A site built from loops poses a mixed chemical problem: its aromatic rings and prolines offer surfaces to cover, while the polar and charged groups among them need partners or access to water. Here the target is a plastocyanin/azurin family copper-binding protein from Pseudomonadota, possibly a single domain of it, and the binder is a nanobody. All structures and binding effects described here are predictions, and none has been measured.

Target sequence: MLNKSITIFIAFLLSLSASANEMANVSIKKFEFIPKEITVKKGTKIRWTNNEKRQYHNVWFEEQGVPEPDYFFPEEYFEMEFNEVGTFPYRCGPHPKMTGVVIVTD

Starting nanobody: QVQLQESGGGLVQPGGSLRLSCAASGSTSSIDTVGWYRQDPGKGRELVALIKRDGKAQYAGSVKGRFTISRDNAKNTVYLEMSSLKPEDTAVYYCNARPKNFSPDTEDFWGQGTQVTVSS

The two are predicted to dock like this:
């Protein structure tokens, strides 16, 4: 069992009709988030998969004021569910030029 | 610039323990993160554990609970305590050191490797 899943849920108040869970994927390779910009509907879960051979990374929504998260290693992934409309820039903590954006729409 | 010297490898029986050391010399103030990697013949190097300058450590799932990484910044030395060793832990173990703002164009540093063999 070499693959380790790290799942972080944004605080979510249940107040509504459950939407169908969508999964979207971002690949991490060559110090890049691929795609760099991803647009998803509210309620979508995004999985970032580390497809590097030796490099550790994280996904840090620093502008949201959250602490830098733990790294995930090659063949591991990080998941987050997006339940608020908006534009959420992020970066890798150890690699400041490694940036991406999640755009959430209705 | 930075030289890394690994030591502590050897032959042990399953269930045994070893302590690896990675001593750094040269421009060591630039080092932020030290990792241990291991390599089977014909395969790429696999990240096993890392430790940041502030002492925070992370582990691959295959070794979590059995291996402990630590660092002594005053001695510029990082340790990997390996316990409950299994035959699948057999590999050449390499120490890697990286500066804080590592990129593909930034030089990281590797030791020469130390062999760990777990066999009855």
């Amino acid at each position: 069992m070499l693959n380790k899943s790290i799942t972080i849920f944004i605080a979510f108040l249940l107040s509504l009709s459950a939407s169908a869970n969508e999964m979207a994927n971002v690949s991490i390779k060559k110090f890049e988030f691929i795609p760099k910009e991803i647009t998803v509907k509210k309620g979508t879960k995004i999985r970032w998969t580390n497809n590097e051979k030796r490099q550790y990374h994280n996904v840090w929504f620093e502008e949201q004021g959250v602490p830098e998260p733990d790294y995930f290693f090659p063949e591991e992934y990080f998941e987050m569910e997006f339940n608020e409309v908006g534009t959420f820039p992020y970066r890798c903590g150890p690699h400041p030029k490694m940036t991406g954006v999640v755009i959430v729409t209705d | 610039q930075v030289q890394l010297q690994e030591s502590g490898g050897g032959l042990v029986q399953p269930g045994g323990s070893l302590r690896l050391s990675c001593a750094a010399s040269g421009s060591t103030s630039s080092i932020d993160t030290v990792g241990w990697y291991r390599q089977d013949p014909g395969k790429g190097r696999e990240l096993v554990a890392l430790i940041k300058r502030d002492g925070k450590a992370q582990y691959a799932g295959s070794v979590k609970g059995r291996f402990t990484i630590s660092r002594d910044n005053a001695k510029n030395t990082v340790y990997l305590e390996m316990s409950s060793l299994k035959p699948e832990d057999t590999a050449v173990y390499y120490c890697n050191a990286r500066p804080k703002n590592f990129s593909p164009d930034t030089e990281d540093f590797w030791g020469q490797g130390t062999q760990v063999t777990v066999s009855s």

Residues are numbered sequentially along each chain, without an antibody numbering scheme. At the start, the binder's Leu47, Leu50, Lys52, Gln58 and Ala60, from the framework and CDR2, together cover the target's Tyr56, Tyr71 and Phe73. Framework Tyr37 holds the target's Arg54, while CDR3 reaches the target's Gln55 and Phe31.

## Trial 1: F102Y/D108E

With F102Y/D108E, both in CDR3, the design ranks higher than the start and becomes the best design so far. Phe102 packs only on the target's Phe31. Tyrosine keeps that contact, extends to the target's Tyr56 and His95, hydrogen-bonds to Gln55 and His95, and pairs its backbone with that of Pro94. Position 108 has no steady contact either way, so the added hydroxyl is the likelier cause, though the replacements are not separated.

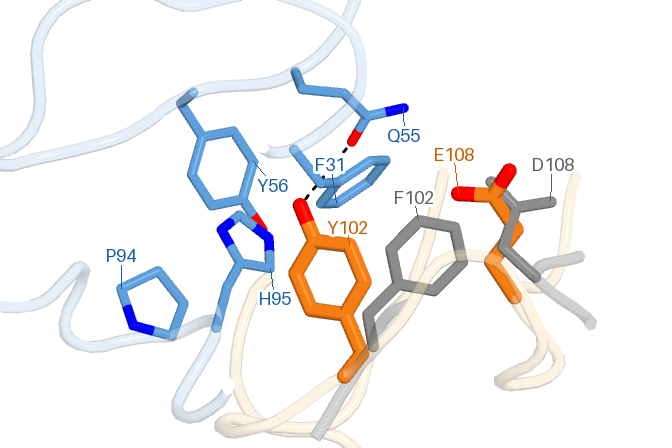
F102Y/D108E near the target's Phe31, Gln55, Tyr56, Pro94 and His95, with old side chains in gray, new ones in orange and target residues in blue. The close-ups each come from a single predicted structure, whose polar contacts are dashed; the description keeps to bonds found in a majority of the models.

## Trial 2: Y102G

Y102G gives a poorer predicted binder. Glycine preserves the backbone hydrogen bond to the target's Pro94 but loses all of the ring's packing and the side-chain hydrogen bonds. The backbone bond alone appears insufficient, and Tyr102 stays.

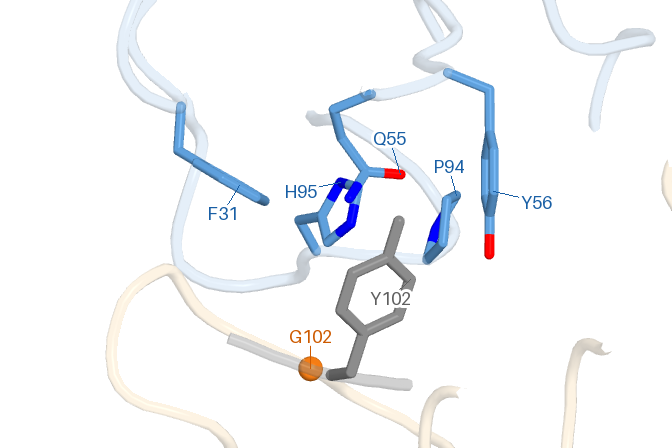
Y102G beside the target's Phe31, Gln55, Tyr56, Pro94 and His95.

## Trial 3: R98E

The CDR3 charge reversal R98E ranks higher and is carried forward. Arginine hydrogen-bonds to the target's Gln55 and packs on Tyr56, but it places a positive charge near the target's Arg54. Glutamate probably relieves that repulsion, and it accepts hydrogen bonds from Gln55, Tyr56 and His95. The binder's Asp105 also gains a salt bridge to the target's Lys97.

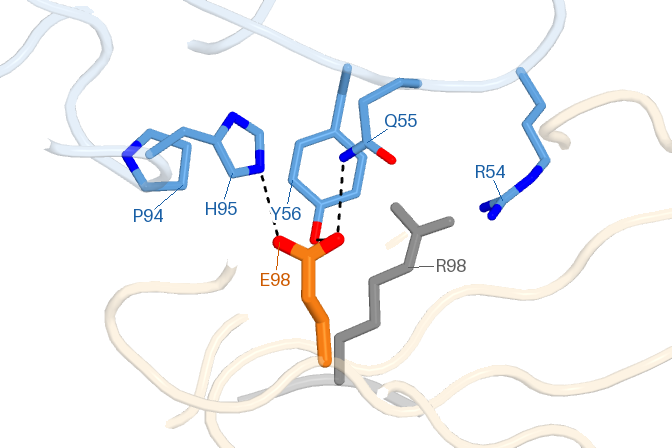
R98E among the target's Arg54, Gln55, Tyr56, Pro94 and His95.

## Trial 4: Y59K/D105Q

Y59K/D105Q ranks lower and is dropped. Position 59, in CDR2, only grazes the target's Phe73 as either residue. In CDR3, neutral Gln105 gives up the salt bridge to the target's Lys97, and the binder's Glu98 loses its hydrogen bond to the target's His95. These losses may outweigh a new bond from binder Lys52 to target Tyr71.

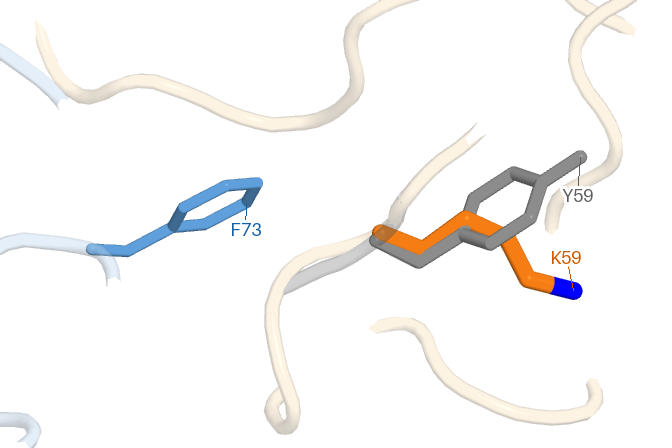
Y59K next to the target's Phe73.

## Trial 5: E108D

E108D makes a far better predicted binder, now the best design so far. By this stage the binder's Glu108 has formed a salt bridge with the target's Arg54, whereas the shorter aspartate has no steady contact. Losing a salt bridge would usually be a cost, so the contacts do not explain this gain.

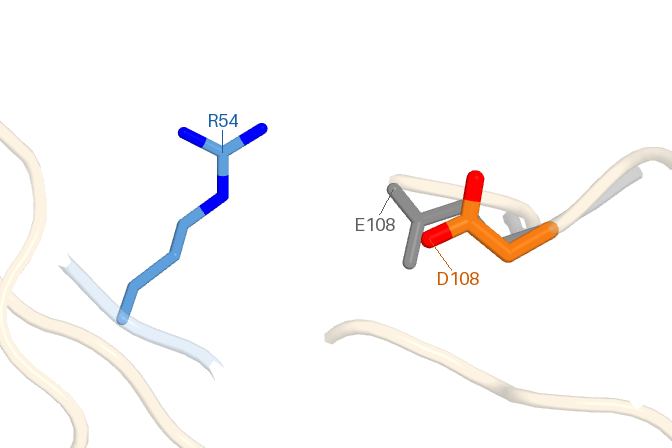
E108D and the target's Arg54.

## Trial 6: Y59H

With Y59H the design ranks lower, so Tyr59 remains. Histidine brushes the target's Phe73 just as tyrosine does, yet in CDR3, Glu98 loses its bond to the target's His95 and Asp105 its bridge to the target's Lys97. Tyr59 may support the binding arrangement indirectly.

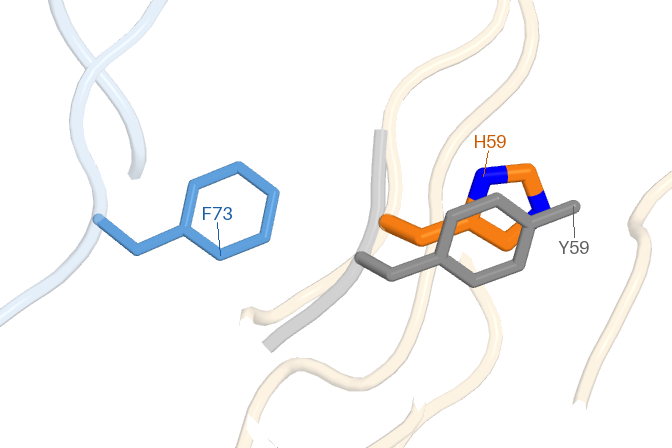
Y59H beside the target's Phe73.

## Trial 7: Y59H/N101D/E107D

Y59H/N101D/E107D ranks far lower and is discarded. Little changes locally: binder position 59 still grazes the target's Phe73, and in CDR3, position 101 still packs on the target's Pro96 while 107 stays out of steady contact. Elsewhere, binder Gln58 leaves target Asp70, and the Glu98 bond to target His95 disappears again. The drop exceeds that of Y59H alone, suggesting an extra cost from one or both CDR3 replacements.

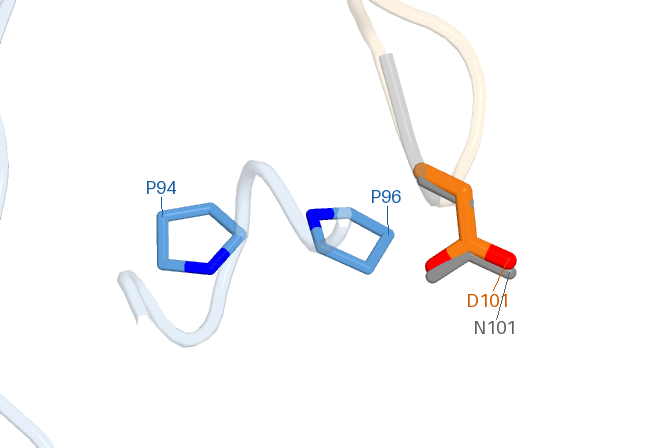
N101D near the target's Pro94 and Pro96.

## Trial 8: T33P/N96W/D108E

The combination T33P/N96W/D108E ranks higher and becomes the best design so far. In CDR1, proline packs on the target's Tyr56 as threonine did, and may stiffen the loop. In CDR3, Asn96 has no steady contact, but the broad tryptophan ring reaches that same tyrosine. Glu108 restores the salt bridge to the target's Arg54, and binder Tyr37 regains a hydrogen bond to that arginine's backbone.

In exchange, binder Glu98 loses its bond to target Gln55, and binder Asp105 its bridge to target Lys97. Fuller burial of Tyr56 is a plausible reason for the gain, but no replacement can be credited alone.

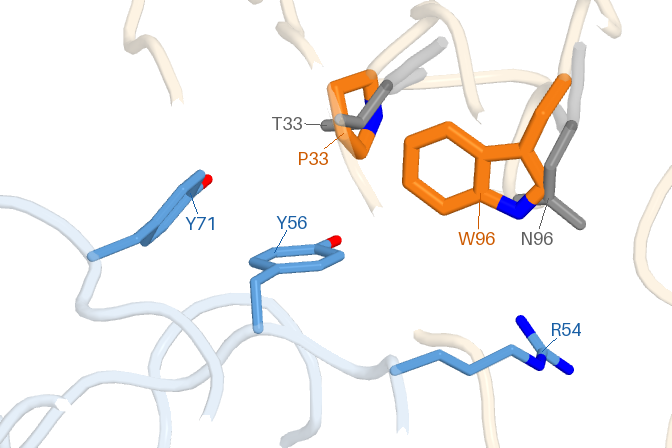
T33P/N96W around the target's Arg54, Tyr56 and Tyr71.

## Trial 9: L50G/Y102D/P104L

L50G/Y102D/P104L is a far poorer predicted binder and is not kept. It no longer settles into a reliable position on the target, so new contacts cannot be read. CDR2 Leu50 had covered the target's Tyr56, Tyr71 and Phe73, while CDR3 Tyr102 and Pro104 covered the target's Phe31, with Tyr102 also on His95. Stripping nonpolar surface from both patches at once probably leaves too little to anchor the nanobody.

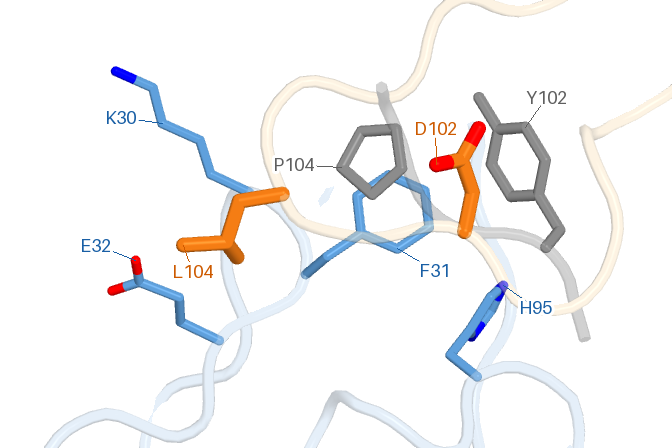
Y102D/P104L with the target's Lys30, Phe31, Glu32 and His95.

## Trial 10: P104M

P104M ranks about level with the best design so far, which stays in place. Methionine keeps proline's contact with the target's Phe31 and extends to Lys30. The binder's Ser103 and Asp105 also engage the target's Lys97, by packing and a salt bridge respectively. Extra contacts here bring no clear predicted benefit.

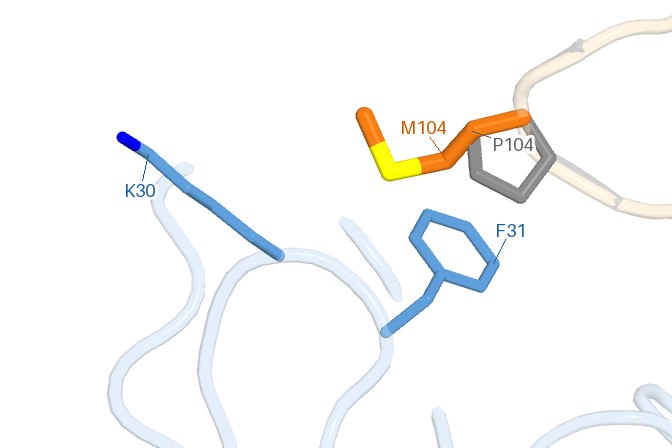
P104M against the target's Lys30 and Phe31.

## Trial 11: K52S/E98N/E108D

The design ranks far lower with K52S/E98N/E108D, and the set is rejected. In CDR2, the short Ser52 loses lysine's packing on the target's Tyr71. Asn98 keeps only a hydrogen bond to the target's Tyr56, abandoning His95, and Asp108 loses the bridge to the target's Arg54. The nanobody shifts, with its Asn101 leaving target Pro96 and framework Trp110 leaving Arg54. E108D helped in trial 5, so its effect may depend on context or be masked here.

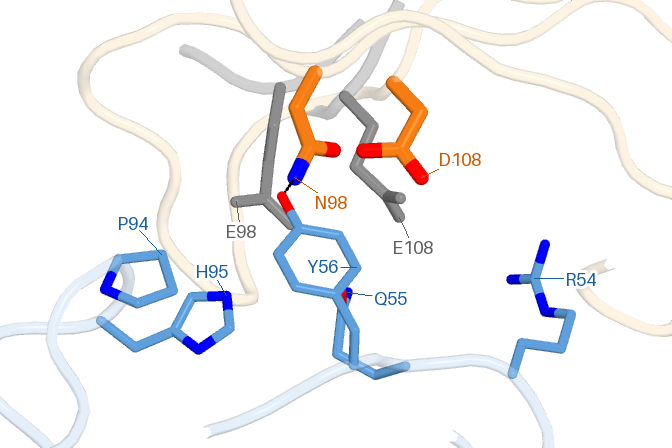
E98N/E108D near the target's Arg54, Gln55, Tyr56, Pro94 and His95.

## Trial 12: Y59F/E98D/Y102M

Y59F/E98D/Y102M yields a far poorer predicted binder and is set aside. Phe59 only skims the target's Phe73 and Glu76. Asp98 retains the charge and the hydrogen bond to the target's Tyr56, but seems too short to reach His95. Met102 trades ring packing on the target's Phe31 and His95 for glancing contacts along Pro94, His95 and Pro96. Both CDR3 replacements loosen the hold on His95, a likely source of the drop.

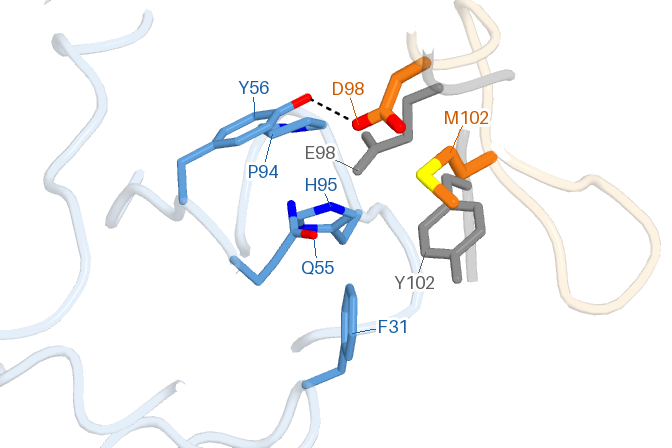
E98D/Y102M beside the target's Phe31, Gln55, Tyr56, Pro94 and His95.

## Trial 13: K52R/N101S/P104Y

K52R/N101S/P104Y ranks lower and is not carried forward. Each new side chain keeps its predecessor's partner on the target: Arg52 packs on Tyr71, Ser101 on Pro96 and Tyr104 on Phe31. The binder's Tyr102 even regains its backbone bond to the target's Pro94. The contacts leave this decline unexplained.

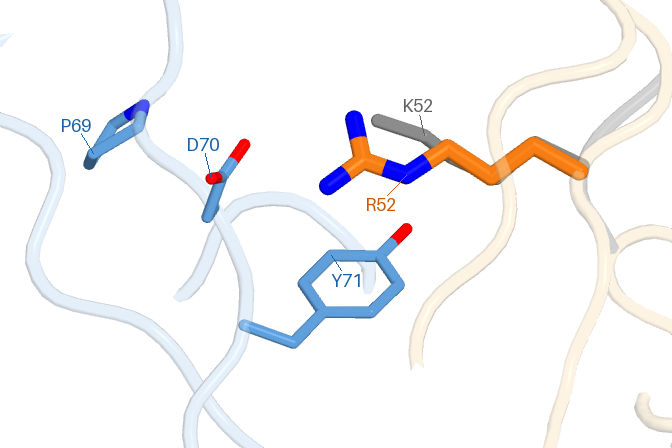
K52R near the target's Pro69, Asp70 and Tyr71.

## Trial 14: P104G

P104G leaves the ranking essentially unchanged, and proline is retained. Glycine makes only faint contact with the target's Phe31, while the binder's Ser103 picks up packing on the target's Lys97. Together with the methionine result, this suggests that position 104 depends little on a particular side chain.

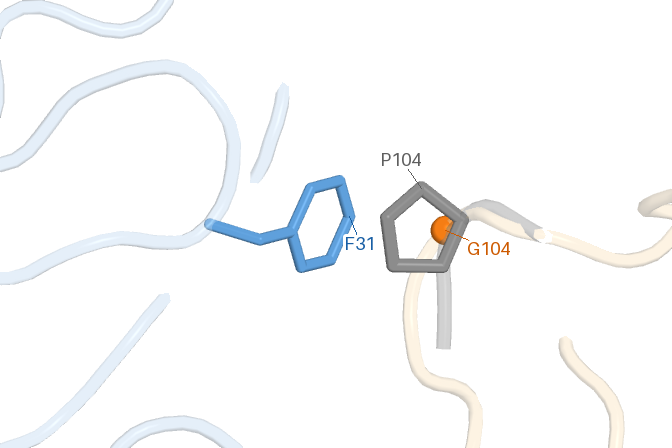
P104G next to the target's Phe31.

## Trial 15: P33Q

The CDR1 replacement P33Q is a poorer predicted binder, so Pro33 stays. Glutamine still packs on the target's Tyr56 and adds both packing and a hydrogen bond with Tyr71, while binder Lys52 gains a salt bridge to target Asp70. However, binder Leu50 comes off target Phe73. The polar gains may not repay that lost packing or the loss of proline's rigidity.

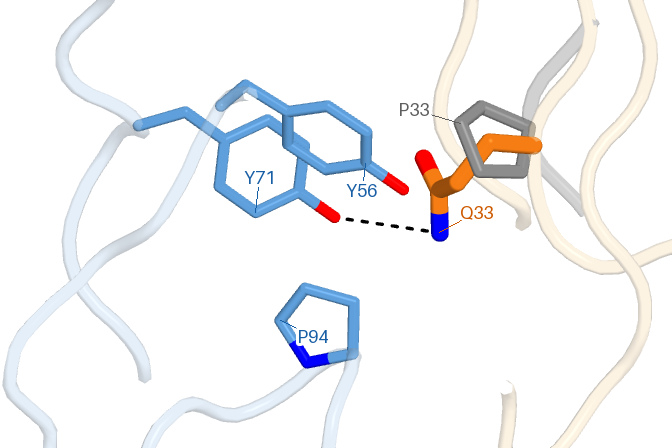
P33Q among the target's Tyr56, Tyr71 and Pro94.

## Trial 16: E98N

On its own, E98N ranks far lower, and glutamate is kept. Asparagine hydrogen-bonds to the target's Tyr56 but loses the bond to His95 and the packing on both rings, and binder Asn101 slips off target Pro96. This replacement could account for much of the drop in trial 11. Since aspartate also misses His95, glutamate's length probably matters alongside its charge.

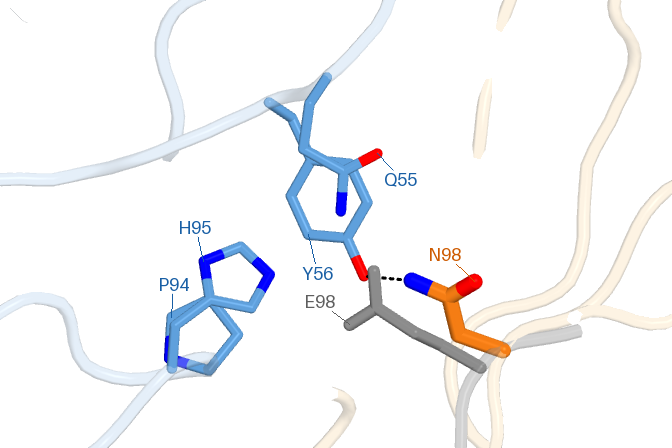
E98N with the target's Gln55, Tyr56, Pro94 and His95.

## Trial 17: N101S/S103W/P104F

N101S/S103W/P104F, all in CDR3, gives a far poorer predicted binder and is dropped. Ser101 loses contact with the target's Pro96, and Phe104 with the target's Phe31. Trp103, despite its size, only grazes the target's Lys97, as serine did. The bulky rings find no surface to cover and may distort the loop.

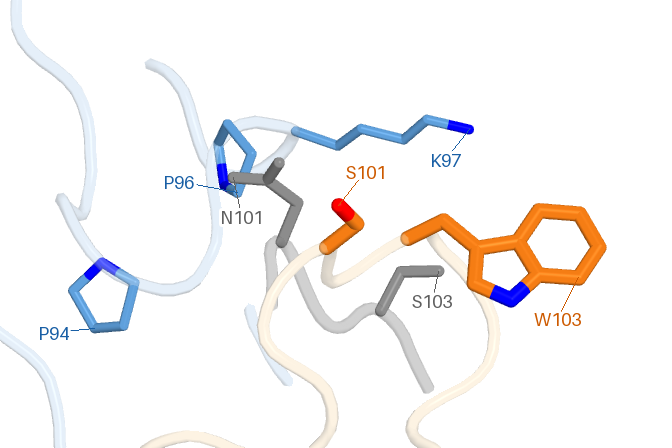
N101S/S103W near the target's Pro94, Pro96 and Lys97.

## What the target wants

The best design overall is that of trial 8, which differs from the start by T33P/N96W/R98E/F102Y/D108E. It ranks far higher than the start, and its interface is predicted with confidence.

Final nanobody: QVQLQESGGGLVQPGGSLRLSCAASGSTSSIDPVGWYRQDPGKGRELVALIKRDGKAQYAGSVKGRFTISRDNAKNTVYLEMSSLKPEDTAVYYCWAEPKNYSPDTEEFWGQGTQVTVSS

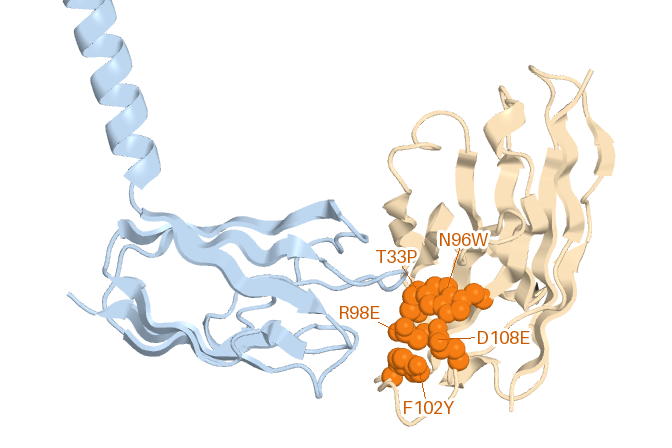
The whole final complex, with the target in pale blue, the binder in pale orange and side chains that differ from the start as orange spheres.

The predictions favor covering the target's Tyr56, Tyr71 and Phe73 with largely nonpolar surface. The binder's Pro33, Leu47, Leu50, Ala60 and Trp96 supply it, helped by Lys52 and Gln58, though most of these are not tested singly. The clearest preferences lie around the target's His95: glutamate at binder position 98, long enough to hydrogen-bond to both Tyr56 and His95, and tyrosine at 102, packing on Phe31 and His95.

The target's Arg54 is met by the binder's Tyr37, Trp110 and Glu108, but the value of the salt bridge is uncertain, since aspartate at 108 ranks far higher in one setting. Binder position 104 tolerates methionine or glycine, while Tyr59 and Asn101 are best left in place, as every design that changes them ranks lower.

The predictions argue against a positive or shortened side chain at binder position 98, removal of the ring at 102, and glutamine at 33. They also disfavor the combinations that strip Leu50 or put large rings at 103 and 104. Added contacts alone are a poor guide to predicted binding at this site.